Side-chain replacements in a nanobody designed against a flavin reductase like protein

The target was a flavin reductase like domain-containing protein from Paracholeplasma.

Target sequence: MTQLHTKSLTDREIYKLLIGSILPRPVALITTLNENKTTNAAPFSYVNIVSSSPAIISLSVKRKNHEPKDTARNILREKSFVLHVVDESYLEDANKTSKPLPYGKSEITNSKLTLIDSSLISTKSIKEAKIRMEIKLYAYLPIEKDNQIETDFFLGEVVMFHIEEGLLKDGKINKDLLKPIGRLAGNDYTTLGTTITIEREN

Starting nanobody, numbered sequentially along the chain rather than by an antibody scheme: QVQLVESGGGLVQVGGSLRLSCVVSGSISGPNFLGWYRQAPGKRREMVADIDDLGYPNYAGSVKGRFTISRDNAKKTSYLQMNNVKPEDTGVYYCRLYSSGDYWGQGTQVTVSS

Here is the predicted structure of the unmutated complex.
Amino acid sequence: MTQLHTKSLTDREIYKLLIGSILPRPVALITTLNENKTTNAAPFSYVNIVSSSPAIISLSVKRKNHEPKDTARNILREKSFVLHVVDESYLEDANKTSKPLPYGKSEITNSKLTLIDSSLISTKSIKEAKIRMEIKLYAYLPIEKDNQIETDFFLGEVVMFHIEEGLLKDGKINKDLLKPIGRLAGNDYTTLGTTITIEREN
Amino acid sequence: QVQLVESGGGLVQVGGSLRLSCVVSGSISGPNFLGWYRQAPGKRREMVADIDDLGYPNYAGSVKGRFTISRDNAKKTSYLQMNNVKPEDTGVYYCRLYSSGDYWGQGTQVTVSS
């Protein structure tokens, strides 16, 4: 058993151990509203379920050079965002949104993704996503090291689900039709592999 | 029932200072943001600054470095210190409590004159 005290590791070594140990990770395409009312879009894999009552998800947005990303700035200002489940059908276009653009230009115009209006919030949604969640900010916690913010951590309350016709049956999402993507270390992604079912007696 | 009452608005000269206060009556529970929005004639209401219950502030780019937000949780009060004001800062300033509910004050006028 290899033992590594975190104080003996660099930030990059810790990062590699985290992303190489916690996988596959869900991938979400997050849309937010810019101050000039254009739509920002970027993919994230530090996303998870936190609670079903209230309906809460978590989103961690790592800072670059101690500065918040546009996604984090927009969430703190607008108190809302849309989470899109990334699936095989639009993964490549979702990845194109990770390229920064000059302010006033939408990442969507450099991709095949289509903006549509959301139902409850002002932030626009992505038509191509089979599952979209309109989210209101529930809580924010900056994660600090050495008196500098390194990560903006958000809890978001899901206020609306949009689910593609045929995906929802008897209250269950059909994972084989959804075809979700998992993030691995590096630039690797995985699809759903063989399903293992374990029956459990109470 | 939650109610918000703003005070401290008025006339201020360009380059001057003004301090706004917002007092919340009623219960505040859970994670929340207490802050200030403004609306100039013919424009949409825009965020100016807010501060969460843990004391972390957030500012619109147009006021960063000039305005300071603070809150006193014991008094359920938010303060907006407006320094080096500009004509563009003219408008009605509304207090907002964002939590599980979303509450707004009636607004207080700030007018920046030369």

Nothing here was measured, and every structure and outcome is a computed prediction.

The first mutant changed three residues in the binder's CDR2: D to H at position 52, L to V at position 54 and Y to H at position 56. When these were put into the binder, predicted affinity held about level. D52 had only grazed the target's Y140, whereas H52 lay against it and hydrogen-bonded to its backbone. V54 reached the target's P142, where L54 had lacked a steady partner, and H56 kept the tyrosine's contact with P142 while adding the target's I149. Elsewhere, the binder's F33 met the target's L76, the backbone of its G61 hydrogen-bonded to the target's E35, and its P31 lost the target's Y138. The added contacts brought no clear net benefit, and the starting design was retained.

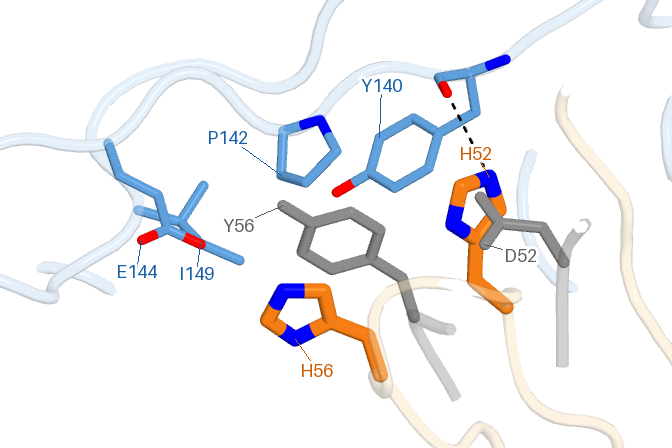
Y to H at position 56 and D to H at position 52, with old side chains in gray, new ones in orange and the target's Y140, P142, E144 and I149 in blue. The close-ups each come from a single predicted structure, whose polar contacts are dashed; a bond that most other predictions lack is treated as absent in the text.

Next came F to M at position 33, in CDR1. Should this replacement be adopted, the prediction ran, the target would be held far more weakly. F33 had rested against the target's K79, L137 and Y140, and with methionine there the binder could not be placed reliably. Methionine is hydrophobic but flexible, so the result suggested that this site needed the broad, rigid face of a ring.

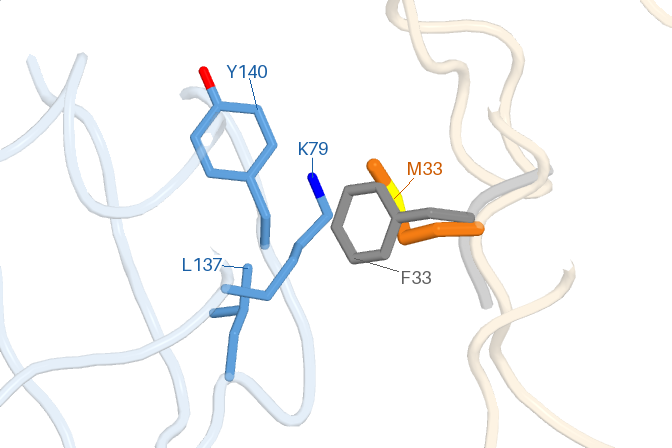
F to M at position 33, laid onto the earlier pose, with the target's K79, L137 and Y140.

The third mutant combined D to E at position 52, Y to E at position 56 and Y to D at position 98, in CDR3. According to the prediction, it bound far worse than the best design so far. The binder's Y56 had covered the target's P142, while Y98 had lain along the target's K79 and hydrogen-bonded to the backbone of K79 and L137. No dependable complex emerged. Trading both rings for acids plausibly removed useful nonpolar surface, although the blame could not be divided among the replacements.

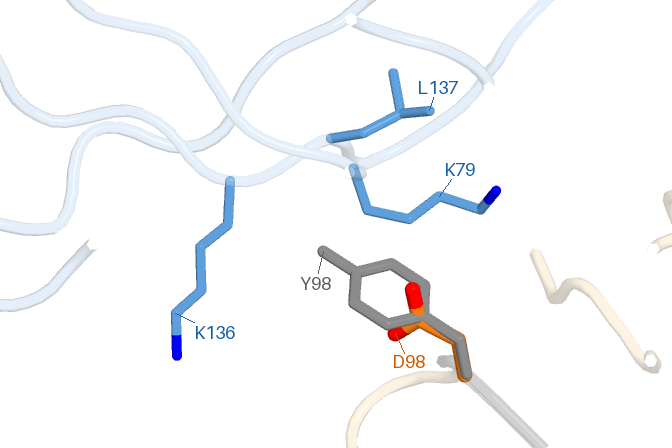
Y to D at position 98, laid onto the earlier pose, with the target's K79, K136 and L137.

Applied alone to the best design so far, D in place of F at position 33 strongly disfavored predicted binding. The binder lost its defined position on the target. An acid near the target's K79 might look attractive, but the phenylalanine had also covered the target's L137 and Y140. A small, charged side chain was presumably a poor substitute on that largely nonpolar surface.

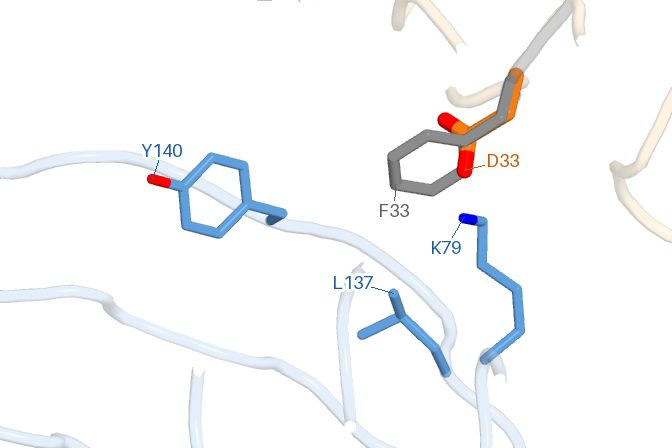
F to D at position 33, superposed on the earlier pose beside the target's K79, L137 and Y140.

Carrying F to L at position 33, the nanobody was predicted to be a much weaker binder than the best design so far. Leucine kept the position hydrophobic, yet again no trustworthy arrangement was found. Together with methionine and aspartate, it suggested that the surface formed by the target's K79, L137 and Y140 called for the size and flat shape of phenylalanine.

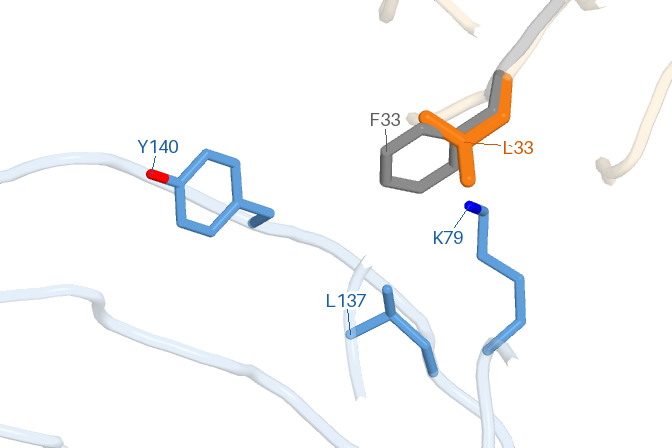
F to L at position 33, placed on the earlier pose among the target's K79, L137 and Y140.

When R to D at position 96, at the base of CDR3, was put into the binder, predicted affinity fell steeply. R96 had only brushed the target's K79, and the mutant had no reliable binding geometry. So slight a contact did not explain the loss, especially since an acid should complement a lysine. The arginine may have supported the binder's own loops. The starting design still stood.

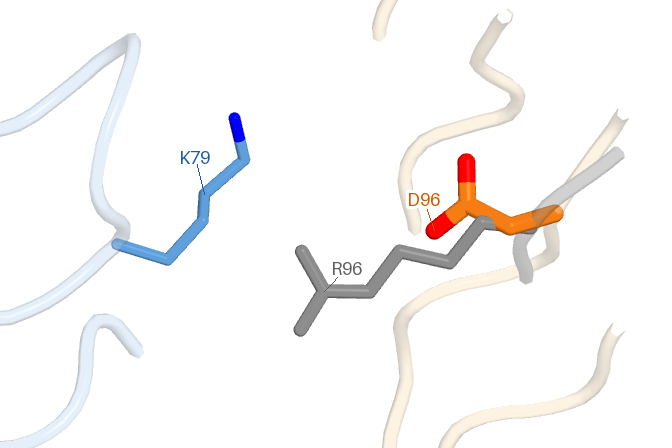
R to D at position 96, with the target's K79.

The seventh mutant carried S to R at position 100, in CDR3. With this replacement adopted, the target was expected to be held more tightly. The serine had made no lasting contact, whereas the arginine lay against the target's Y138 and formed a salt bridge with its E157, both on strands. Arginine seemed well suited here because it is long enough to run past an aromatic ring and present a positive charge to an acid. This mutant became the best design so far.

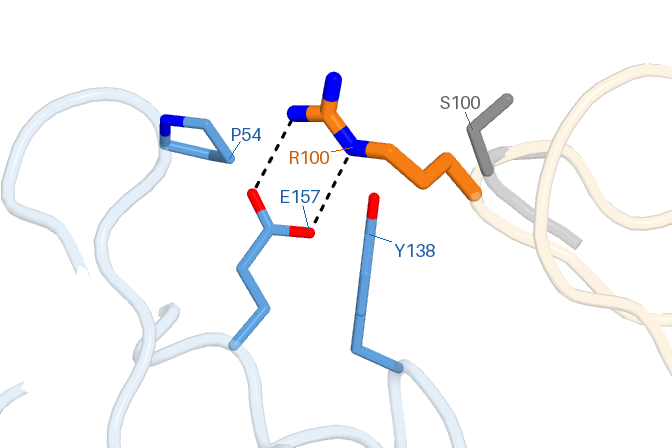
S to R at position 100, with the target's P54, Y138 and E157.

According to the prediction, the variant with Y to R at position 98 bound far worse than the new best design. Y98 had leaned on the target's K79 and hydrogen-bonded to the backbone of its L137, and the arginine left the complex unresolved. The side chain that had helped at position 100 faced different neighbors here. Near the target's K79 and K136, it probably brought charge repulsion as well as the loss of a ring.

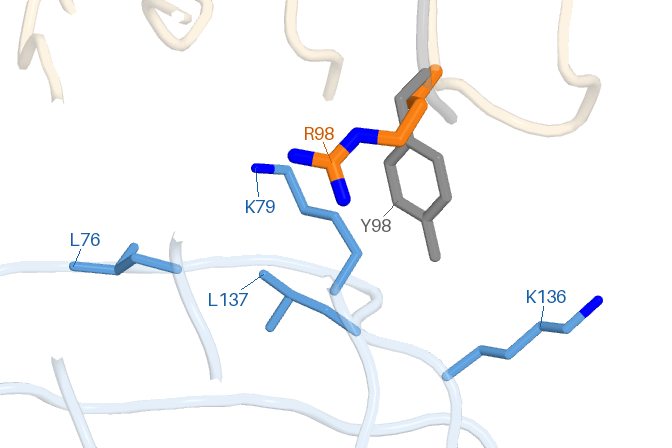
Y to R at position 98, laid onto the earlier pose, with the target's L76, K79, K136 and L137.

The ninth mutant combined L to K at position 54, Y to L at position 98 and R to D at position 100. Applied to the best design so far, the set disfavored predicted binding. K54 skimmed the target's Y140, much as the leucine had skimmed Y140 and L141. L98 stayed against the target's K79 but could not make the hydrogen bond to L137, and D100 lost hold of the target's Y138 and E157. Giving up the salt bridge was a likely contributor, though it was not tested separately.

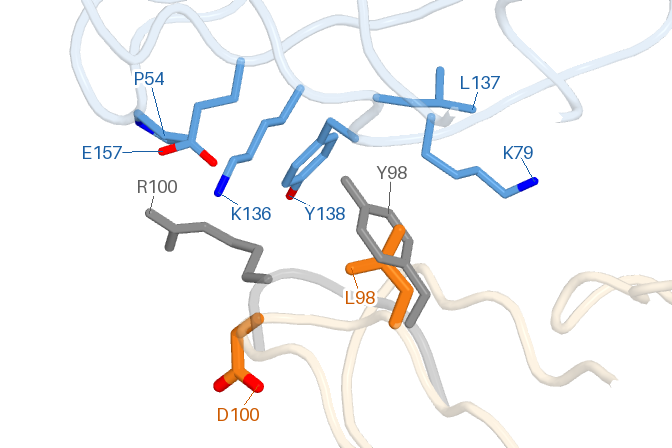
Y to L at position 98 and R to D at position 100, with the target's K79, K136, L137, Y138 and E157.

Carrying L to Y at position 54, Y to W at position 56 and Y to E at position 98, the next mutant was probably a far weaker binder, as no credible complex was predicted. Previously, L54 had been at the fringe of the interface, Y56 had covered the target's Y140 and P142, and Y98 had engaged its K79 and L137. Larger rings might have crowded CDR2, or glutamate might have suited position 98 badly. The mutant could not distinguish these explanations.

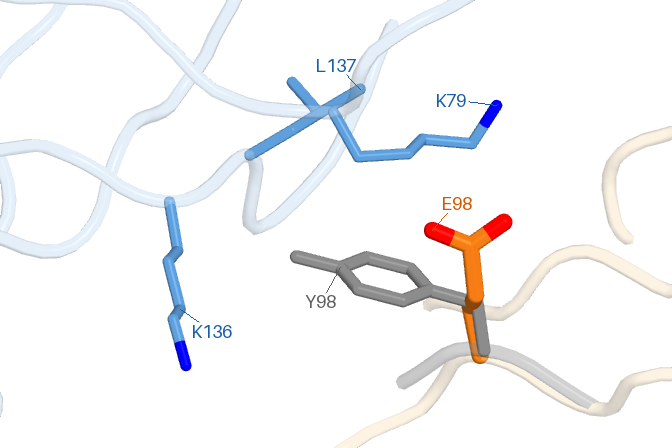
Y to E at position 98, superposed on the earlier pose near the target's K79, K136 and L137.

When L to V at position 54 was put into the binder by itself, predicted affinity fell. The leucine's faint contact with the target's Y140 and L141 disappeared, while the binder's Y98 gained contact with the target's L137. These small shifts did not clearly account for the decline, and the leucine was kept.

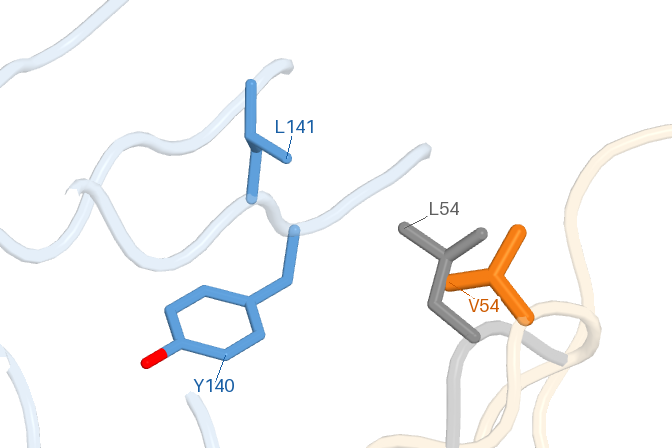
L to V at position 54, with the target's Y140 and L141.

The twelfth mutant brought together D to T at position 52, L to T at position 54 and Y to M at position 98. Should all three be adopted, the model indicated, the target would be held more tightly. T52 grazed the target's Y140 as the aspartate had, and T54 had no steady partner. M98 remained against the target's K79 without the tyrosine's hydrogen bond to L137, showing that this bond was dispensable in this setting. Meanwhile, the binder's F33 picked up the target's A139 and Y140. Better seating of that ring may have explained the gain, but no single replacement could be credited. All three were carried forward, along with R100.

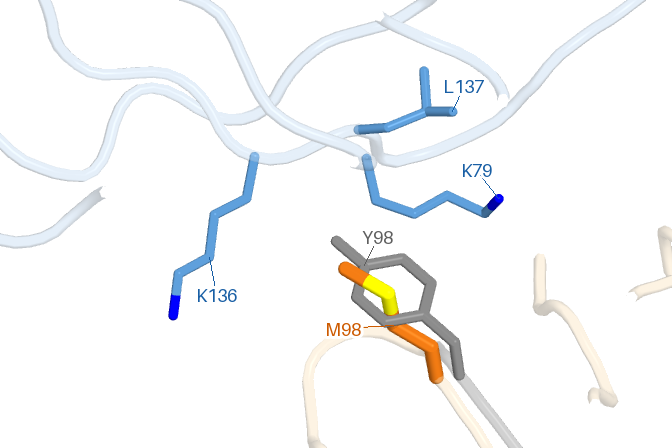
Y to M at position 98, with the target's K79, K136 and L137.

The next variant had F to L at position 33, Y to S at position 56 and M to Q at position 98. According to the prediction, it bound far worse than the best design so far, and its placement was uncertain. F33 had spanned the target's K79, L137, A139 and Y140, Y56 had covered its Y140, P142 and I149, and M98 had lain on its K79. Leucine at position 33 had already been damaging alone, so this result said little about the serine or glutamine.

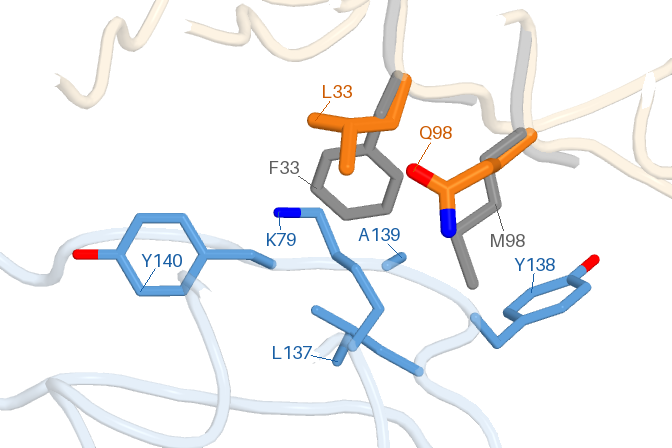
F to L at position 33 and M to Q at position 98, laid onto the earlier pose, with the target's K79 and L137 through Y140.

Applied to the best design so far, M to F at position 98 favored predicted binding. Methionine had rested against the target's K79, and phenylalanine kept that contact while extending to the target's L137. The ring apparently bridged the lysine's hydrocarbon stem and the neighboring strand without needing a hydroxyl. This fitted the earlier mutants, in which nonpolar or aromatic residues here allowed a defined complex and those carrying charged residues or glutamine lacked one. F98 was carried forward.

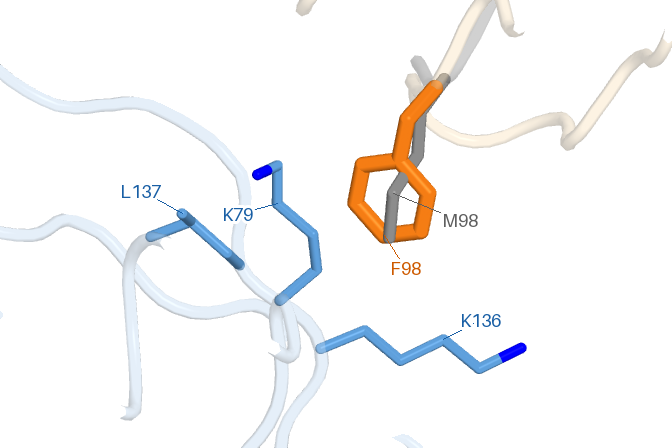
M to F at position 98, with the target's K79, K136 and L137.

Carrying N to R at position 58, in CDR2, the nanobody was predicted to be a far weaker binder than the best design so far. N58 had sat against L76 on a target helix, and the mutant had no convincing docked arrangement. A long, positive side chain may have been both too bulky and unwelcome near the target's R73, R77 and K79.

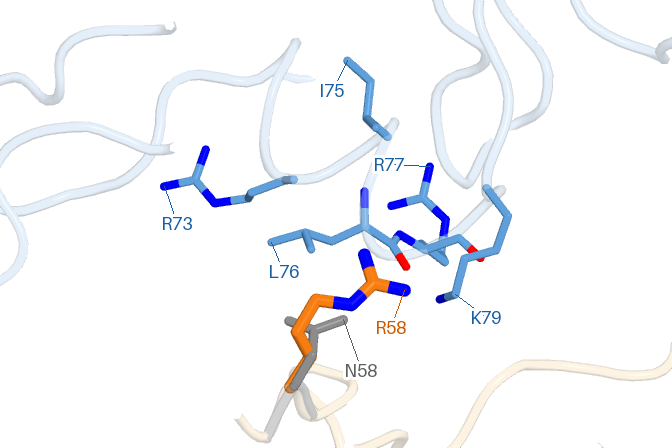
N to R at position 58, placed on the earlier pose, with the target's R73, L76, R77 and K79.

When D to N at position 53, also in CDR2, was put into the binder, predicted affinity stayed about the same. Neither residue made a persistent contact with the target, so removing the charge presumably mattered little. The aspartate was retained.

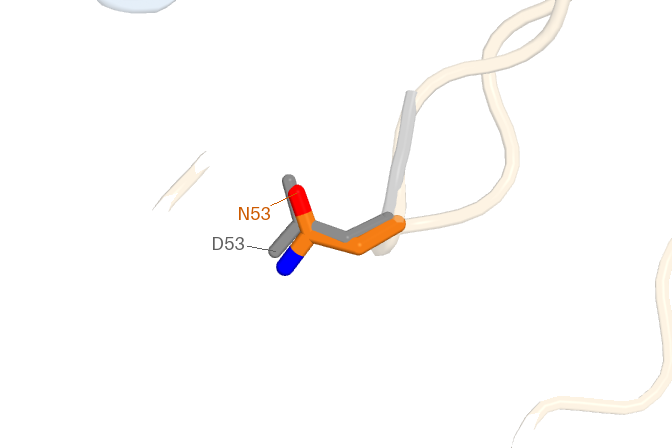
D to N at position 53, with no target residue close enough to be drawn.

With Y to L at position 56 adopted, the target was expected to be held more weakly. Leucine still touched the target's Y140 and P142, as tyrosine had, but the binder's F33 lost the target's A139 and Y140. The ring at position 56 may therefore have helped to seat F33, an effect beyond its own contacts. The tyrosine stayed.

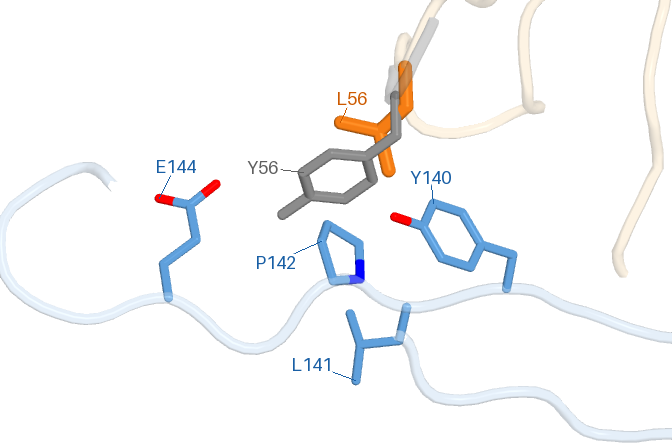
Y to L at position 56, with the target's Y140, L141, P142 and E144.

Another mutant combined T to S at position 52, R to D at position 100 and G to L at position 101. According to the prediction, it bound far worse than the best design so far. S52 lost the threonine's light touch on the target's Y140, and D100 gave up the target's Y138 and E157. CDR3 instead gathered around the target's K136: the binder's S99 and D100 made backbone hydrogen bonds with it, L101 brushed it where glycine had made no steady contact, and F98 leaned on it while leaving the target's L137. These contacts evidently did not compensate. Loss of the arginine was again a plausible cause, though the other replacements could have contributed.

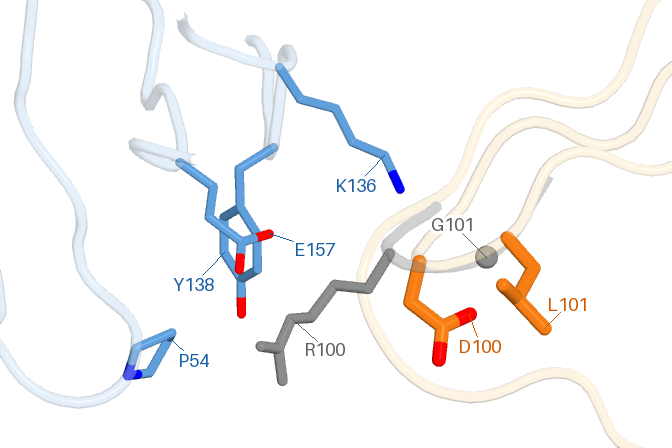
R to D at position 100 and G to L at position 101, with the target's P54, K136, Y138 and E157.

The best design overall was the fourteenth mutant, which differed from the start by D to T at position 52, L to T at position 54, Y to F at position 98 and S to R at position 100. It was predicted to bind far better than the starting design, with a confidently modelled interface.

Final sequence: QVQLVESGGGLVQVGGSLRLSCVVSGSISGPNFLGWYRQAPGKRREMVADITDTGYPNYAGSVKGRFTISRDNAKKTSYLQMNNVKPEDTGVYYCRLFSRGDYWGQGTQVTVSS

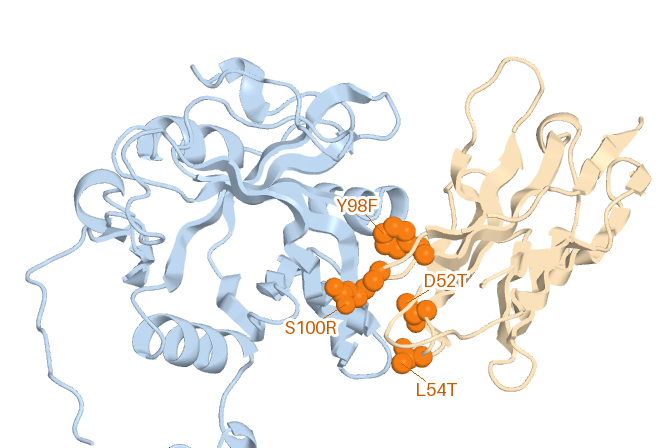
The whole final complex, with the target in pale blue, the binder in pale orange and the side chains that differ from the start as orange spheres.

For this target, the predictions favored aromatic side chains over the strand running from L137 to P142 and the nearby loop residue K79. The binder's F33 was central, covering the target's K79, L137, A139 and Y140, and no substitute tried there was tolerated. Position 98 favored a nonpolar ring against the target's K79 and L137, and position 56 favored tyrosine over leucine against its Y140 and P142. Position 100 favored a long, positive side chain reaching the target's Y138 and E157.

Around these, the binder's P31 met the target's Y138 and A139, its M47 met R77 and its D50 formed a salt bridge with K79, although none was varied. Also untested were the like-charge pairings of the binder's R44 with the target's K37 and the binder's E46 with the target's E35. The predictions supported keeping N58 and R96 and accepted threonines at positions 52 and 54 as part of a combined change. They argued against removing the ring at position 33, placing arginine at position 58 or 98 near the target's basic residues, and reversing the charge at position 96 or, less certainly, at position 100.